Side-chain swaps in a nanobody against an ArsR-type protein

The target, an HTH arsR-type domain-containing protein from Actinomycetes, or possibly one domain of it: MTLTRAERIELLQAVADPVRWAVLEELADTTKCVCDIRKRVPVPANLLSYHLKVLRDTGLVTATRRGRWIDYALADDARRLMHAALPGGPAEGPA

The starting nanobody: QVQLVETGGGSVQAGDSLTLSCAASERGVRIIAMGWYRQVPGKEREPVAALGLNYPFTNYADSVEGRFTISRDNAKNTMYLRMSSLKPEDTAVYYCAAYAVDRGLNFYAYWGQGTQVTVSS

Structure prediction before any mutation:
């Protein structure tokens, strides 16, 4: 599915935040729960949950329930999406 | 570095209103969220309200929702907590908190010294 200009802007806006940037770095190579993310990004848990929802809604992270915990991971195509969102990126226009 | 100065605490009667203020001054970091916490002697500090500075994010503890309103004046770099319909159970030391990030993407929490709120029946 080819990204529209509006979708590309939304992706860039989701990445262009210090908390969300740090979350994406924490998830780059490993799955983590909120408590593990907060060790590096010590913001209130509900603020972190807000940011994780923004990242999930734009398709950059996934959430998987493990008992009473929720594990977050970088989505399989997150790096491709972020690259495609840049102005002049490879996925400009309809496919 | 962040310095936080709380004002507006005091003694009031149940049913009264009171507004707390927290003036922030930061250097070398950017504040991304602020909030209010409170502590009763012998208990752990508990969250009361929080807001994000550049996000549509506001959060309240269940015990104060509908009665308290958190807000910020960007020009004055000051956060407020408007407390209405105060109850004796709201008696506590109230702390301002700020969460900040530096250019190296290091995150920090800063706390004020606290202001006493006492609500008499």
């Amino acid at each position: 599915m080819t990204l529209t200009r509006a979708e590309r802007i939304e992706l860039l806006q989701a990445v262009a935040d210090p908390v969300r940037w740090a979350v994406l770095e924490e998830l780059a190579d490993t799955t983590k729960c909120v408590c593990d993310i907060r060790k590096r990004v010590p913001v209130p848990a509900n603020l972190l949950s807000y940011h994780l929802k923004v990242l999930r809604d734009t398709g950059l992270v996934t959430a998987t329930r493990r008992g009473r915990w929720i594990d977050y991971a970088l989505a399989d195509d997150a790096r491709r999406l972020m690259h495609a969102a840049l102005p002049g990126g490879p996925a400009e226009g309809p496919a | 570095q962040v310095q936080l100065v709380e004002t507006g605490g005091g003694s009031v009667q149940a049913g009264d209103s009171l507004t707390l203020s927290c003036a922030a001054s930061e250097r070398g970091v950017r504040i991304i969220a602020m909030g209010w916490y409170r502590q009763v002697p012998g208990k752990e500090r508990e969250p009361v309200a929080a807001l994000g500075l550049n996000y549509p994010f506001t959060n309240y503890a269940d015990s104060v929702e509908g009665r308290f309103t958190i807000s910020r004046d960007n020009a004055k770099n000051t956060m407020y907590l408007r407390m209405s319909s105060l109850k004796p159970e709201d008696t506590a030391v109230y702390y301002c908190a700020a969460y900040a990030v530096d250019r190296g993407l290091n995150f920090y929490a800063y706390w004020g010294q606290g202001t006493q709120v006492t609500v008499s029946s």

Numbering runs sequentially along each chain, without an antibody scheme. The target site combines helical residues (Pro18, Val19, Trp21, Ala22, Glu25, Asn46, Leu47, Tyr50 and His51) with loop residues (Asp17 and Val41 through Pro44). The binder's CDR2 lies against target Asp17 and the helix from Asn46 to His51, while its CDR3 covers the largely nonpolar surface around Pro18 and the Val41 loop.

All structures and binding effects here are computed, not measured. Each mutant is built on the running best, initially the starting nanobody, and compared with it.

1. N106R/A109E has a predicted effect that is neutral for binding. Neither CDR3 position keeps in contact with the target before or after the swaps, so the new charges presumably have little to act on. The starting design remains the running best.

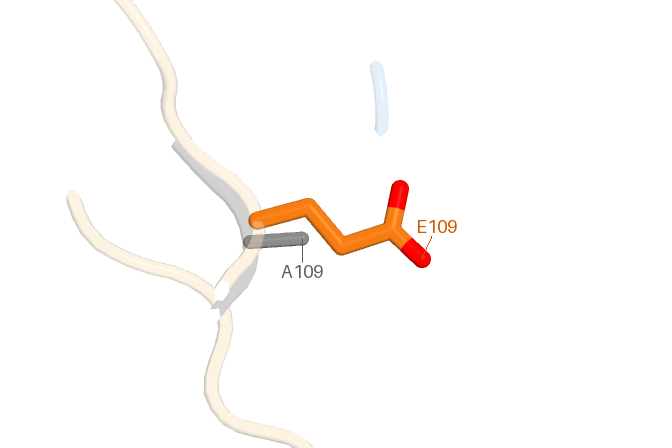
The A109E swap, old side chain gray and new orange, with no target residue (blue in other close-ups) near enough to draw. Throughout, dashed lines are the polar contacts of just the one model drawn; the text counts only contacts that most of the models share.

2. After Y55V/Y99K, the binder is predicted to show a large loss in affinity, and the swaps are dropped. In CDR2, Tyr55 hydrogen-bonds to target Asp17 and lies against Asp17, Tyr50 and His51; in CDR3, Tyr99 rests on target Pro44. The mutant cannot be placed reliably, and the cost of losing one ring cannot be separated from that of losing the other.

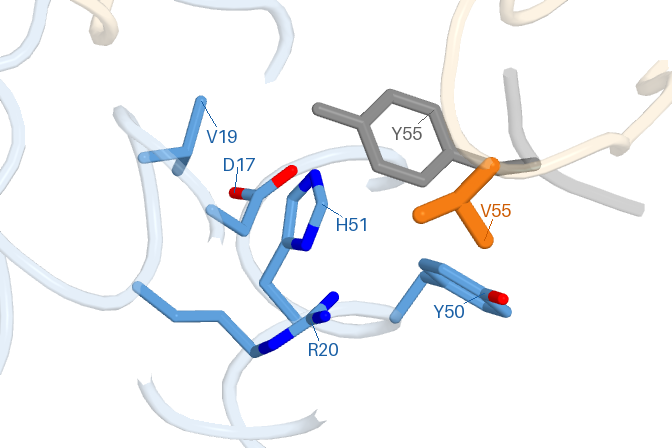
Y55V laid onto the earlier pose, near target Asp17, Tyr50 and His51.

3. Y55L/L105D is likely a major setback for modelled binding and is discarded. Besides replacing Tyr55, it removes CDR3 Leu105, which sits against target Pro18 and Trp21 and makes a backbone hydrogen bond to Arg40. A carboxylate plausibly suits that nonpolar patch poorly, but with paired swaps and no trustworthy pose, the cause stays open.

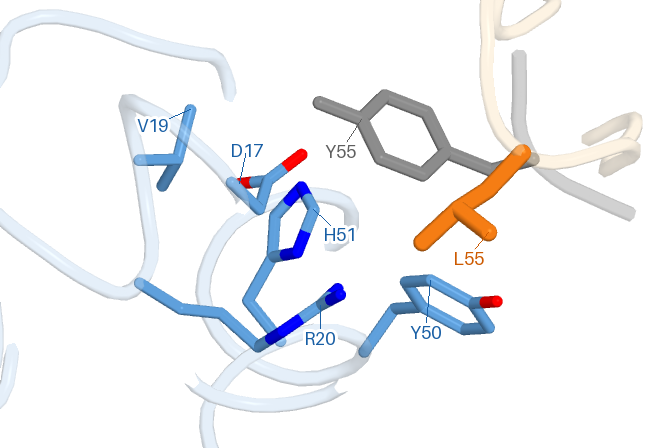
Y55L superimposed on the earlier pose, beside target Asp17, Tyr50 and His51.

4. For F57K/L105N, the computed effect is strongly unfavorable for binding. CDR2 Phe57 normally covers target Asn46, Leu47 and Tyr50, so both CDR2 and CDR3 trade a hydrophobic contact residue for one that prefers water. That may be why no dependable complex emerges. Neither swap is kept.

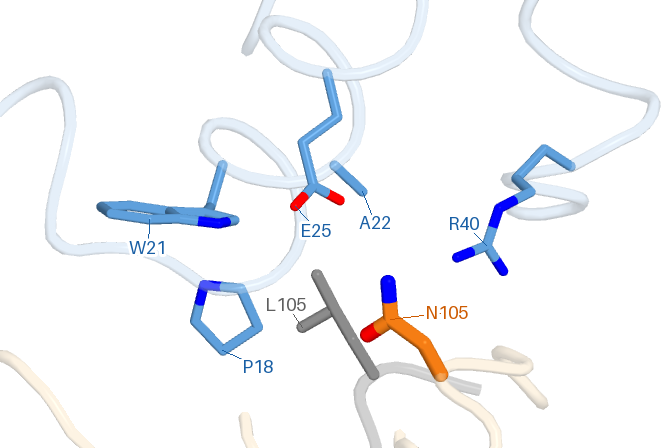
L105N with target Pro18, Trp21, Ala22, Glu25 and Arg40.

5. After P56D, the binder is expected to roughly match the running best in affinity. CDR2 Pro56 leans on target Tyr50, whereas aspartate only grazes it, which suggests that this contact contributes little. Proline stays.

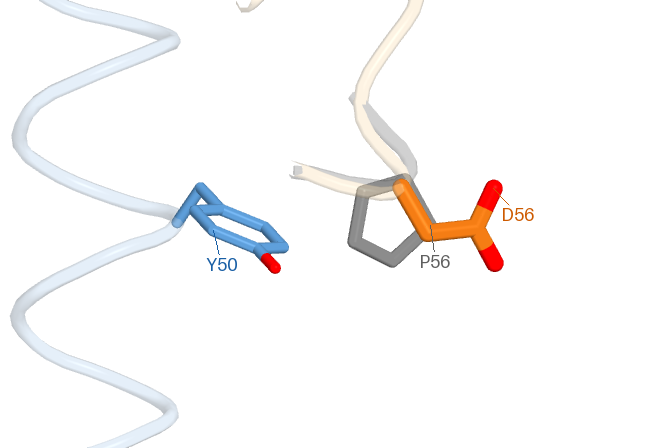
P56D beside target Tyr50.

6. L105F/F107E is predicted to be a severe setback and is not retained. CDR3 Phe107 nestles among target Pro18, Val19, Ala22, Val41 and Pro42, where burying a glutamate should be costly. However, the mutant's placement is uncertain, and the larger side chain at binder position 105 may share the blame.

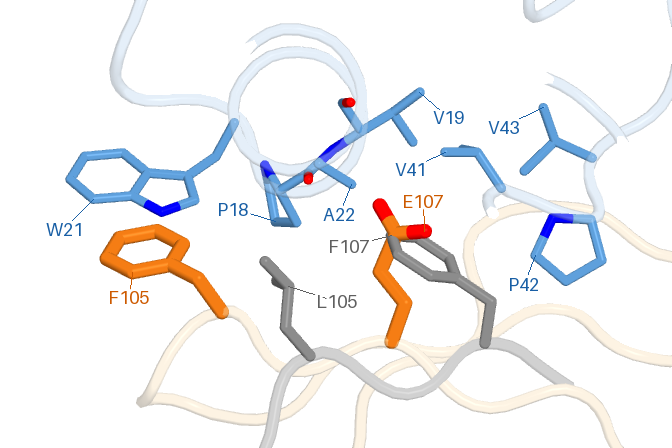
F107E and L105F among target Pro18, Val19, Trp21, Ala22 and Val41 through Val43.

7. A33G comes out neutral for predicted binding. CDR1 Ala33 only brushes target Leu47, and glycine does the same, so deleting the methyl group apparently gives up little. The running best is unchanged.

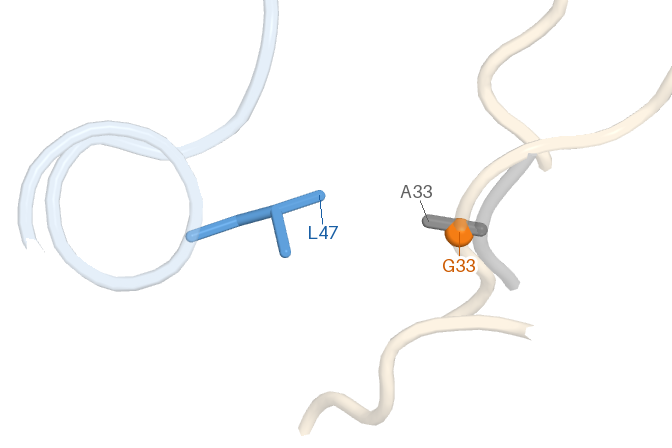
A33G next to target Leu47.

8. After Y55D/F107I, computed affinity falls far below the running best, and both swaps are dropped. Aspartate could repel target Asp17, the hydrogen-bond partner of binder Tyr55, and isoleucine may fill the space of binder Phe107 poorly. Without a reliable pose, both ideas remain conjecture.

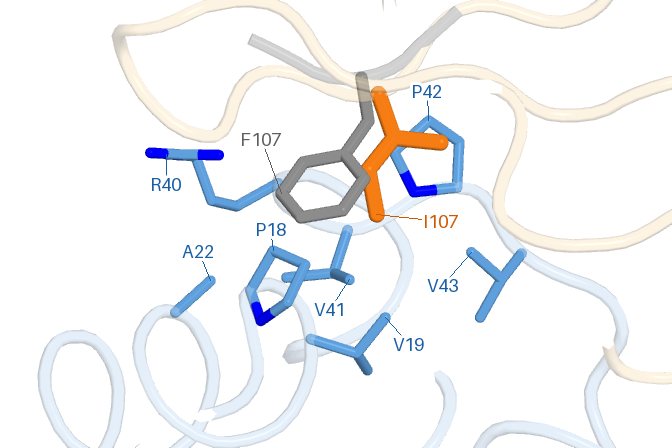
F107I laid onto the earlier pose, amid target Pro18, Val19, Ala22 and Arg40 through Val43.

9. N59D/Y99F is likely an improvement in modelled binding, and it becomes the running best. In CDR2, Asp59 preserves the asparagine's hydrogen bond and packing with target Asn46. In CDR3, Phe99 keeps the contact with target Pro44 and adds Val43. Shedding the hydroxyl may let the ring settle against this nonpolar loop, although neither swap is tested alone.

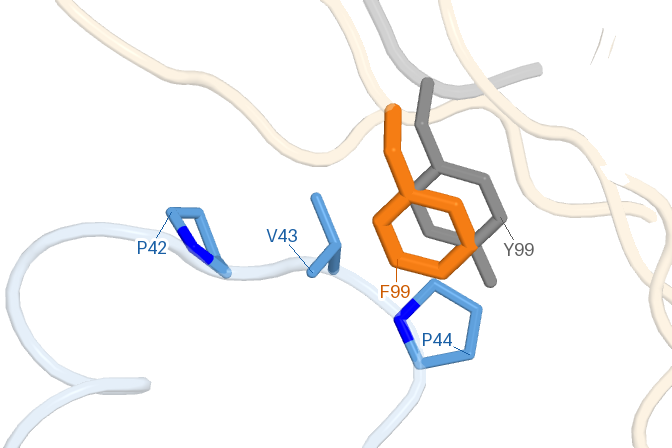
Y99F alongside target Pro42, Val43 and Pro44.

10. For Y55A, the predicted effect on binding is neutral. Alanine still meets target Tyr50 but gives up His51 and all contact with Asp17, including the hydrogen bond. The tyrosine's ring and hydroxyl therefore seem to bring little net benefit, perhaps because Asp17 is equally well served by water. The swap is not adopted.

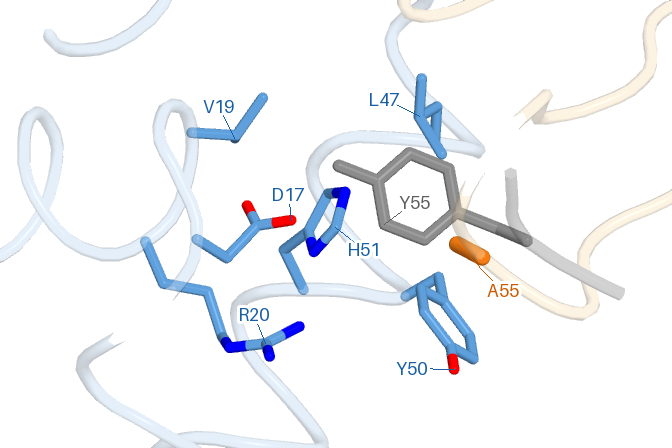
Y55A with target residues including Asp17, Tyr50 and His51.

11. After L105K, the binder is expected to lose a great deal of affinity. In the running best, Leu105 touches target Pro18, Trp21 and Ala22 and has its backbone hydrogen bond to Arg40; lysine holds no lasting contact. This single swap suggests that the patch wants a nonpolar partner, consistent with the earlier aspartate and asparagine mutants. Leucine stays.

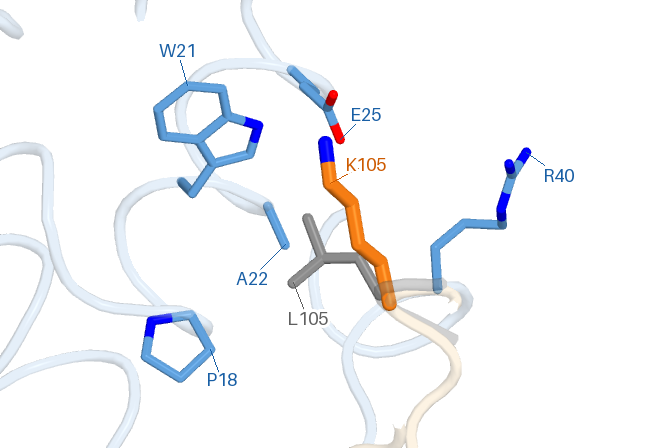
L105K near target Pro18, Trp21, Ala22, Glu25 and Arg40.

12. A33N/P56H is a predicted setback and is set aside. Asn33 now packs against target Leu47, while His56, like the proline in the running best, merely skims target Tyr50. Changes also appear in CDR3: Phe99 loses target Val43, Leu105 loses its bond to target Arg40, and Phe107 exchanges target Pro18 for Val43. The local gain may be outweighed by this wider shift.

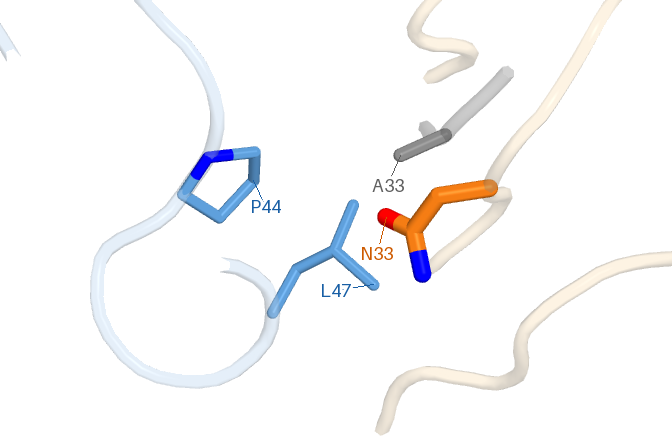
A33N beside target Pro44 and Leu47.

13. F107Y is computed to be strongly unfavorable for binding. Phe107 is surrounded by target Pro18, Val19, Ala22, Arg40, Val41 and Pro42, and adding just a hydroxyl leaves no convincing bound arrangement. This mostly nonpolar pocket probably lacks either the room or a hydrogen-bond partner for it. Phenylalanine is retained.

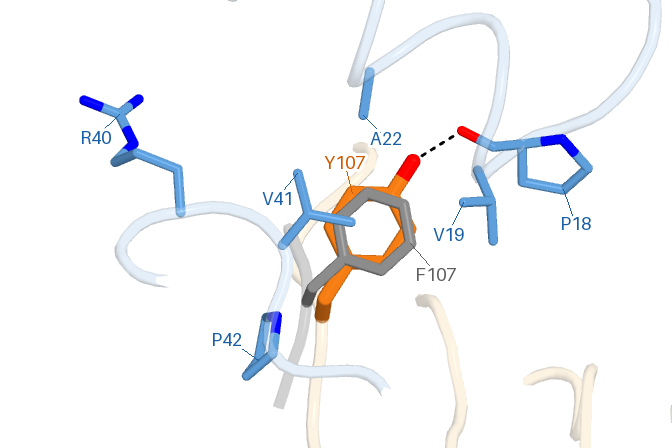
F107Y among target Pro18, Val19, Ala22 and Arg40 through Pro42.

14. After I32G/L105F, the binder shows a loss in predicted affinity, so the running best stands. Glycine removes the faint contact of CDR1 Ile32 with target Val19 and Val43. Phe105 reaches only target Pro18, giving up Trp21, Ala22 and the Arg40 bond. Shape may matter as well as hydrophobicity here, though the glycine could also loosen CDR1.

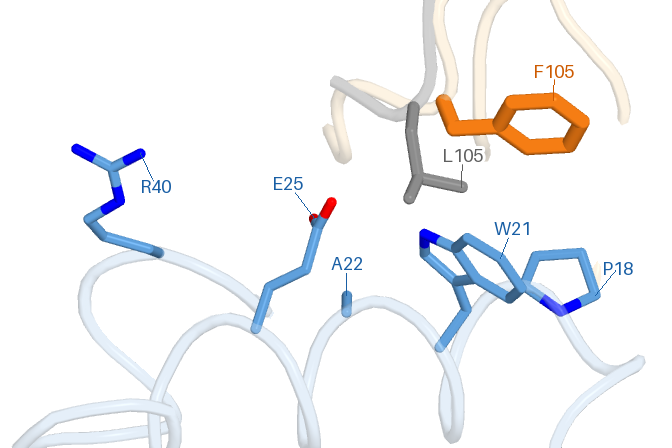
L105F with target Pro18, Trp21, Ala22, Glu25 and Arg40.

15. F107G is likely a setback for computed binding and is not kept. Glycine maintains none of the ring's contacts with the target's Pro18 helix and Val41 loop, and the nanobody adopts a different pose. The ring thus appears to help fix how the binder sits.

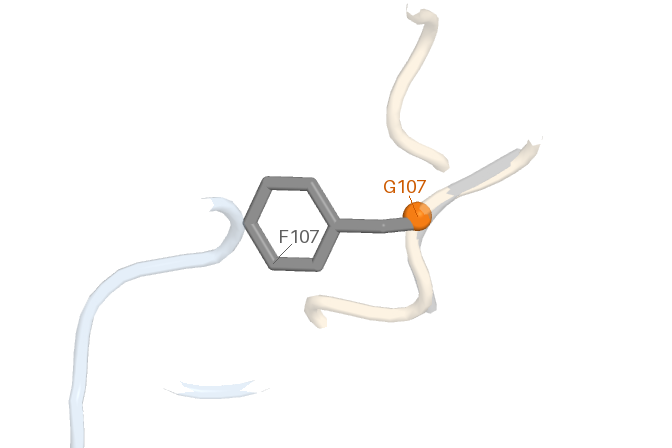
F107G, with the old binder laid onto the new pose and no target residue close enough to draw.

16. For Y55R/D59Y, the modelled effect is highly unfavorable for binding. Arg55 forms a salt bridge with target Asp17 and touches Tyr50, but it loses His51 and approaches the positive Arg20. Tyr59 lies against target Asn46 without the hydrogen bond, and binder Leu105 loses its bond to target Arg40. Repulsion and lost bonds may together outweigh the salt bridge. Both swaps are dropped.

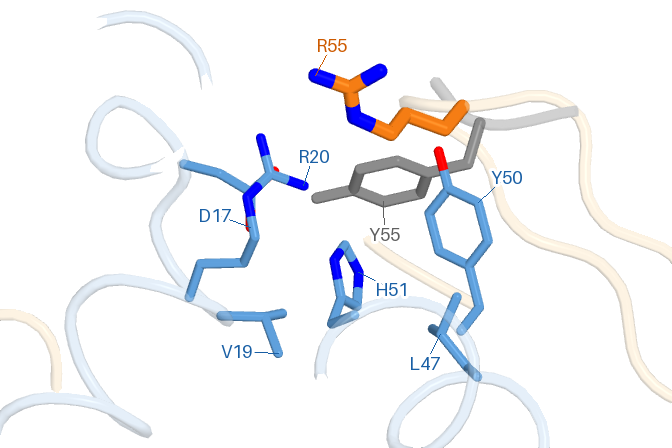
Y55R near target Asp17, Arg20, Tyr50 and His51.

17. After Y55I, the binder is predicted to gain affinity, and this mutant becomes the running best. Isoleucine lets go of target Asp17 but packs against both Tyr50 and His51, whereas alanine reaches only Tyr50. A compact hydrophobic group seems to suit these rings. In hindsight, the losses in mutants 2 and 3 may owe more to Y99K and L105D than to valine or leucine at position 55.

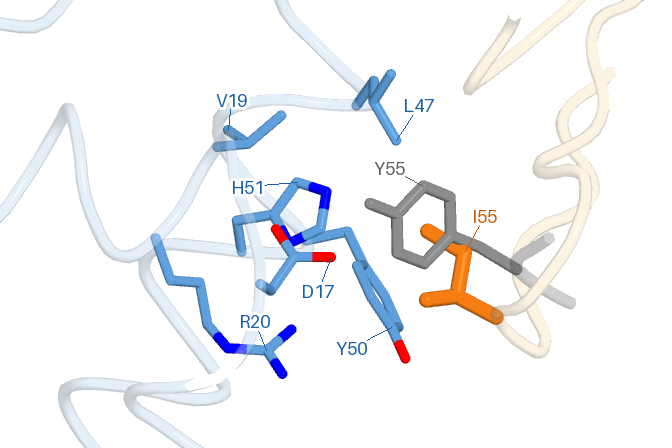
Y55I beside target Asp17, Tyr50 and His51.

18. A33Y/Y108S is likely an improvement in predicted binding, and both swaps join the running best. Where alanine hardly reaches target Leu47, Tyr33 lies against Pro44, Asn46 and Leu47 and hydrogen-bonds to Asn46. Binder Asp59 stops packing against Asn46 but keeps its hydrogen bond. CDR3 position 108 has no persistent contact either way, so Tyr33 filling unused space is a plausible explanation, though no mutant isolates it.

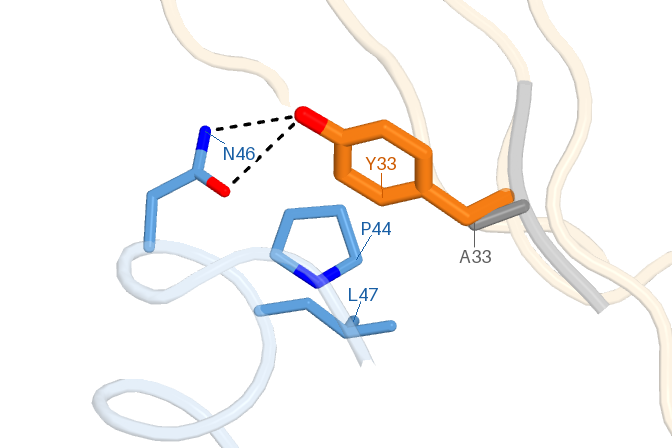
A33Y with target Pro44, Asn46 and Leu47.

19. F99T/N106R has a computed effect that is neutral for binding. Thr99 keeps target Pro44 but loses Val43, Arg106 makes no stable contact, and binder Tyr33 no longer packs against target Asn46. The contacts do not explain why these losses cost so little. Neither swap is carried forward.

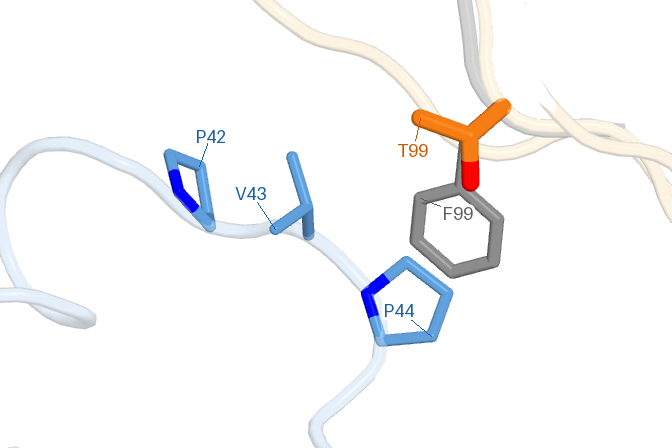
F99T alongside target Pro42, Val43 and Pro44.

The overall best is mutant 18, which carries A33Y/Y55I/N59D/Y99F/Y108S. It is predicted to bind far better than the starting nanobody, and its interface is modelled with confidence.

Its sequence: QVQLVETGGGSVQAGDSLTLSCAASERGVRIIYMGWYRQVPGKEREPVAALGLNIPFTDYADSVEGRFTISRDNAKNTMYLRMSSLKPEDTAVYYCAAFAVDRGLNFSAYWGQGTQVTVSS

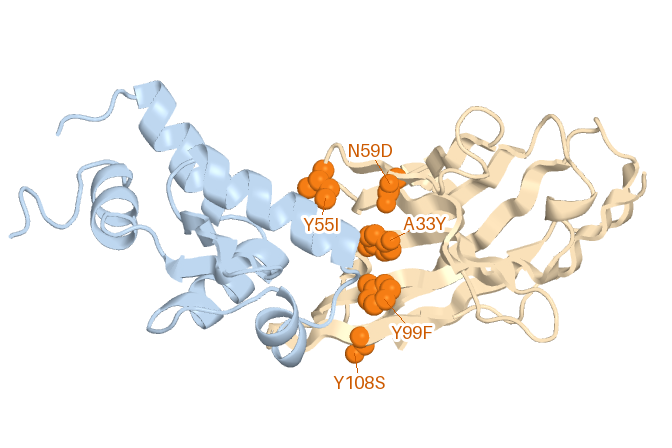
The whole final complex, target pale blue and binder pale orange, with side chains that differ from the start as orange spheres.

Against this target, the predictions favor well-fitted hydrophobic side chains in CDR3. Phe107 lies among target Val19, Ala22 and Val41 through Val43, and Leu105 covers target Pro18 and Ala22; single swaps support both choices. Binder Arg30 and Val101 also touch target Pro18 but are untested. Phe99 meets target Val43 and Pro44, although threonine appears tolerable there in the one pairing tried.

Along the target helix from Asn46 to His51, the predictions favor nonpolar packing with hydrogen bonds at Asn46. Binder Ile55 supplies an aliphatic surface for target Tyr50 and His51, and binder Phe57 an aromatic one for target Asn46, Leu47 and Tyr50. Binder Tyr33 and Asp59 provide the hydrogen bonds, with the tyrosine also spanning target Pro44 and Leu47. The evidence for Tyr33, Phe57 and Asp59 rests on contacts and paired swaps.

The predictions argue most clearly against lysine at binder position 105 and against adding a hydroxyl to Phe107 or removing its ring. Less directly, they discourage other polar or bulkier residues at 105 and charges at 55, 57 or 107. A polar bond to target Asp17 appears dispensable, so the favored design uses position 55 for nonpolar packing.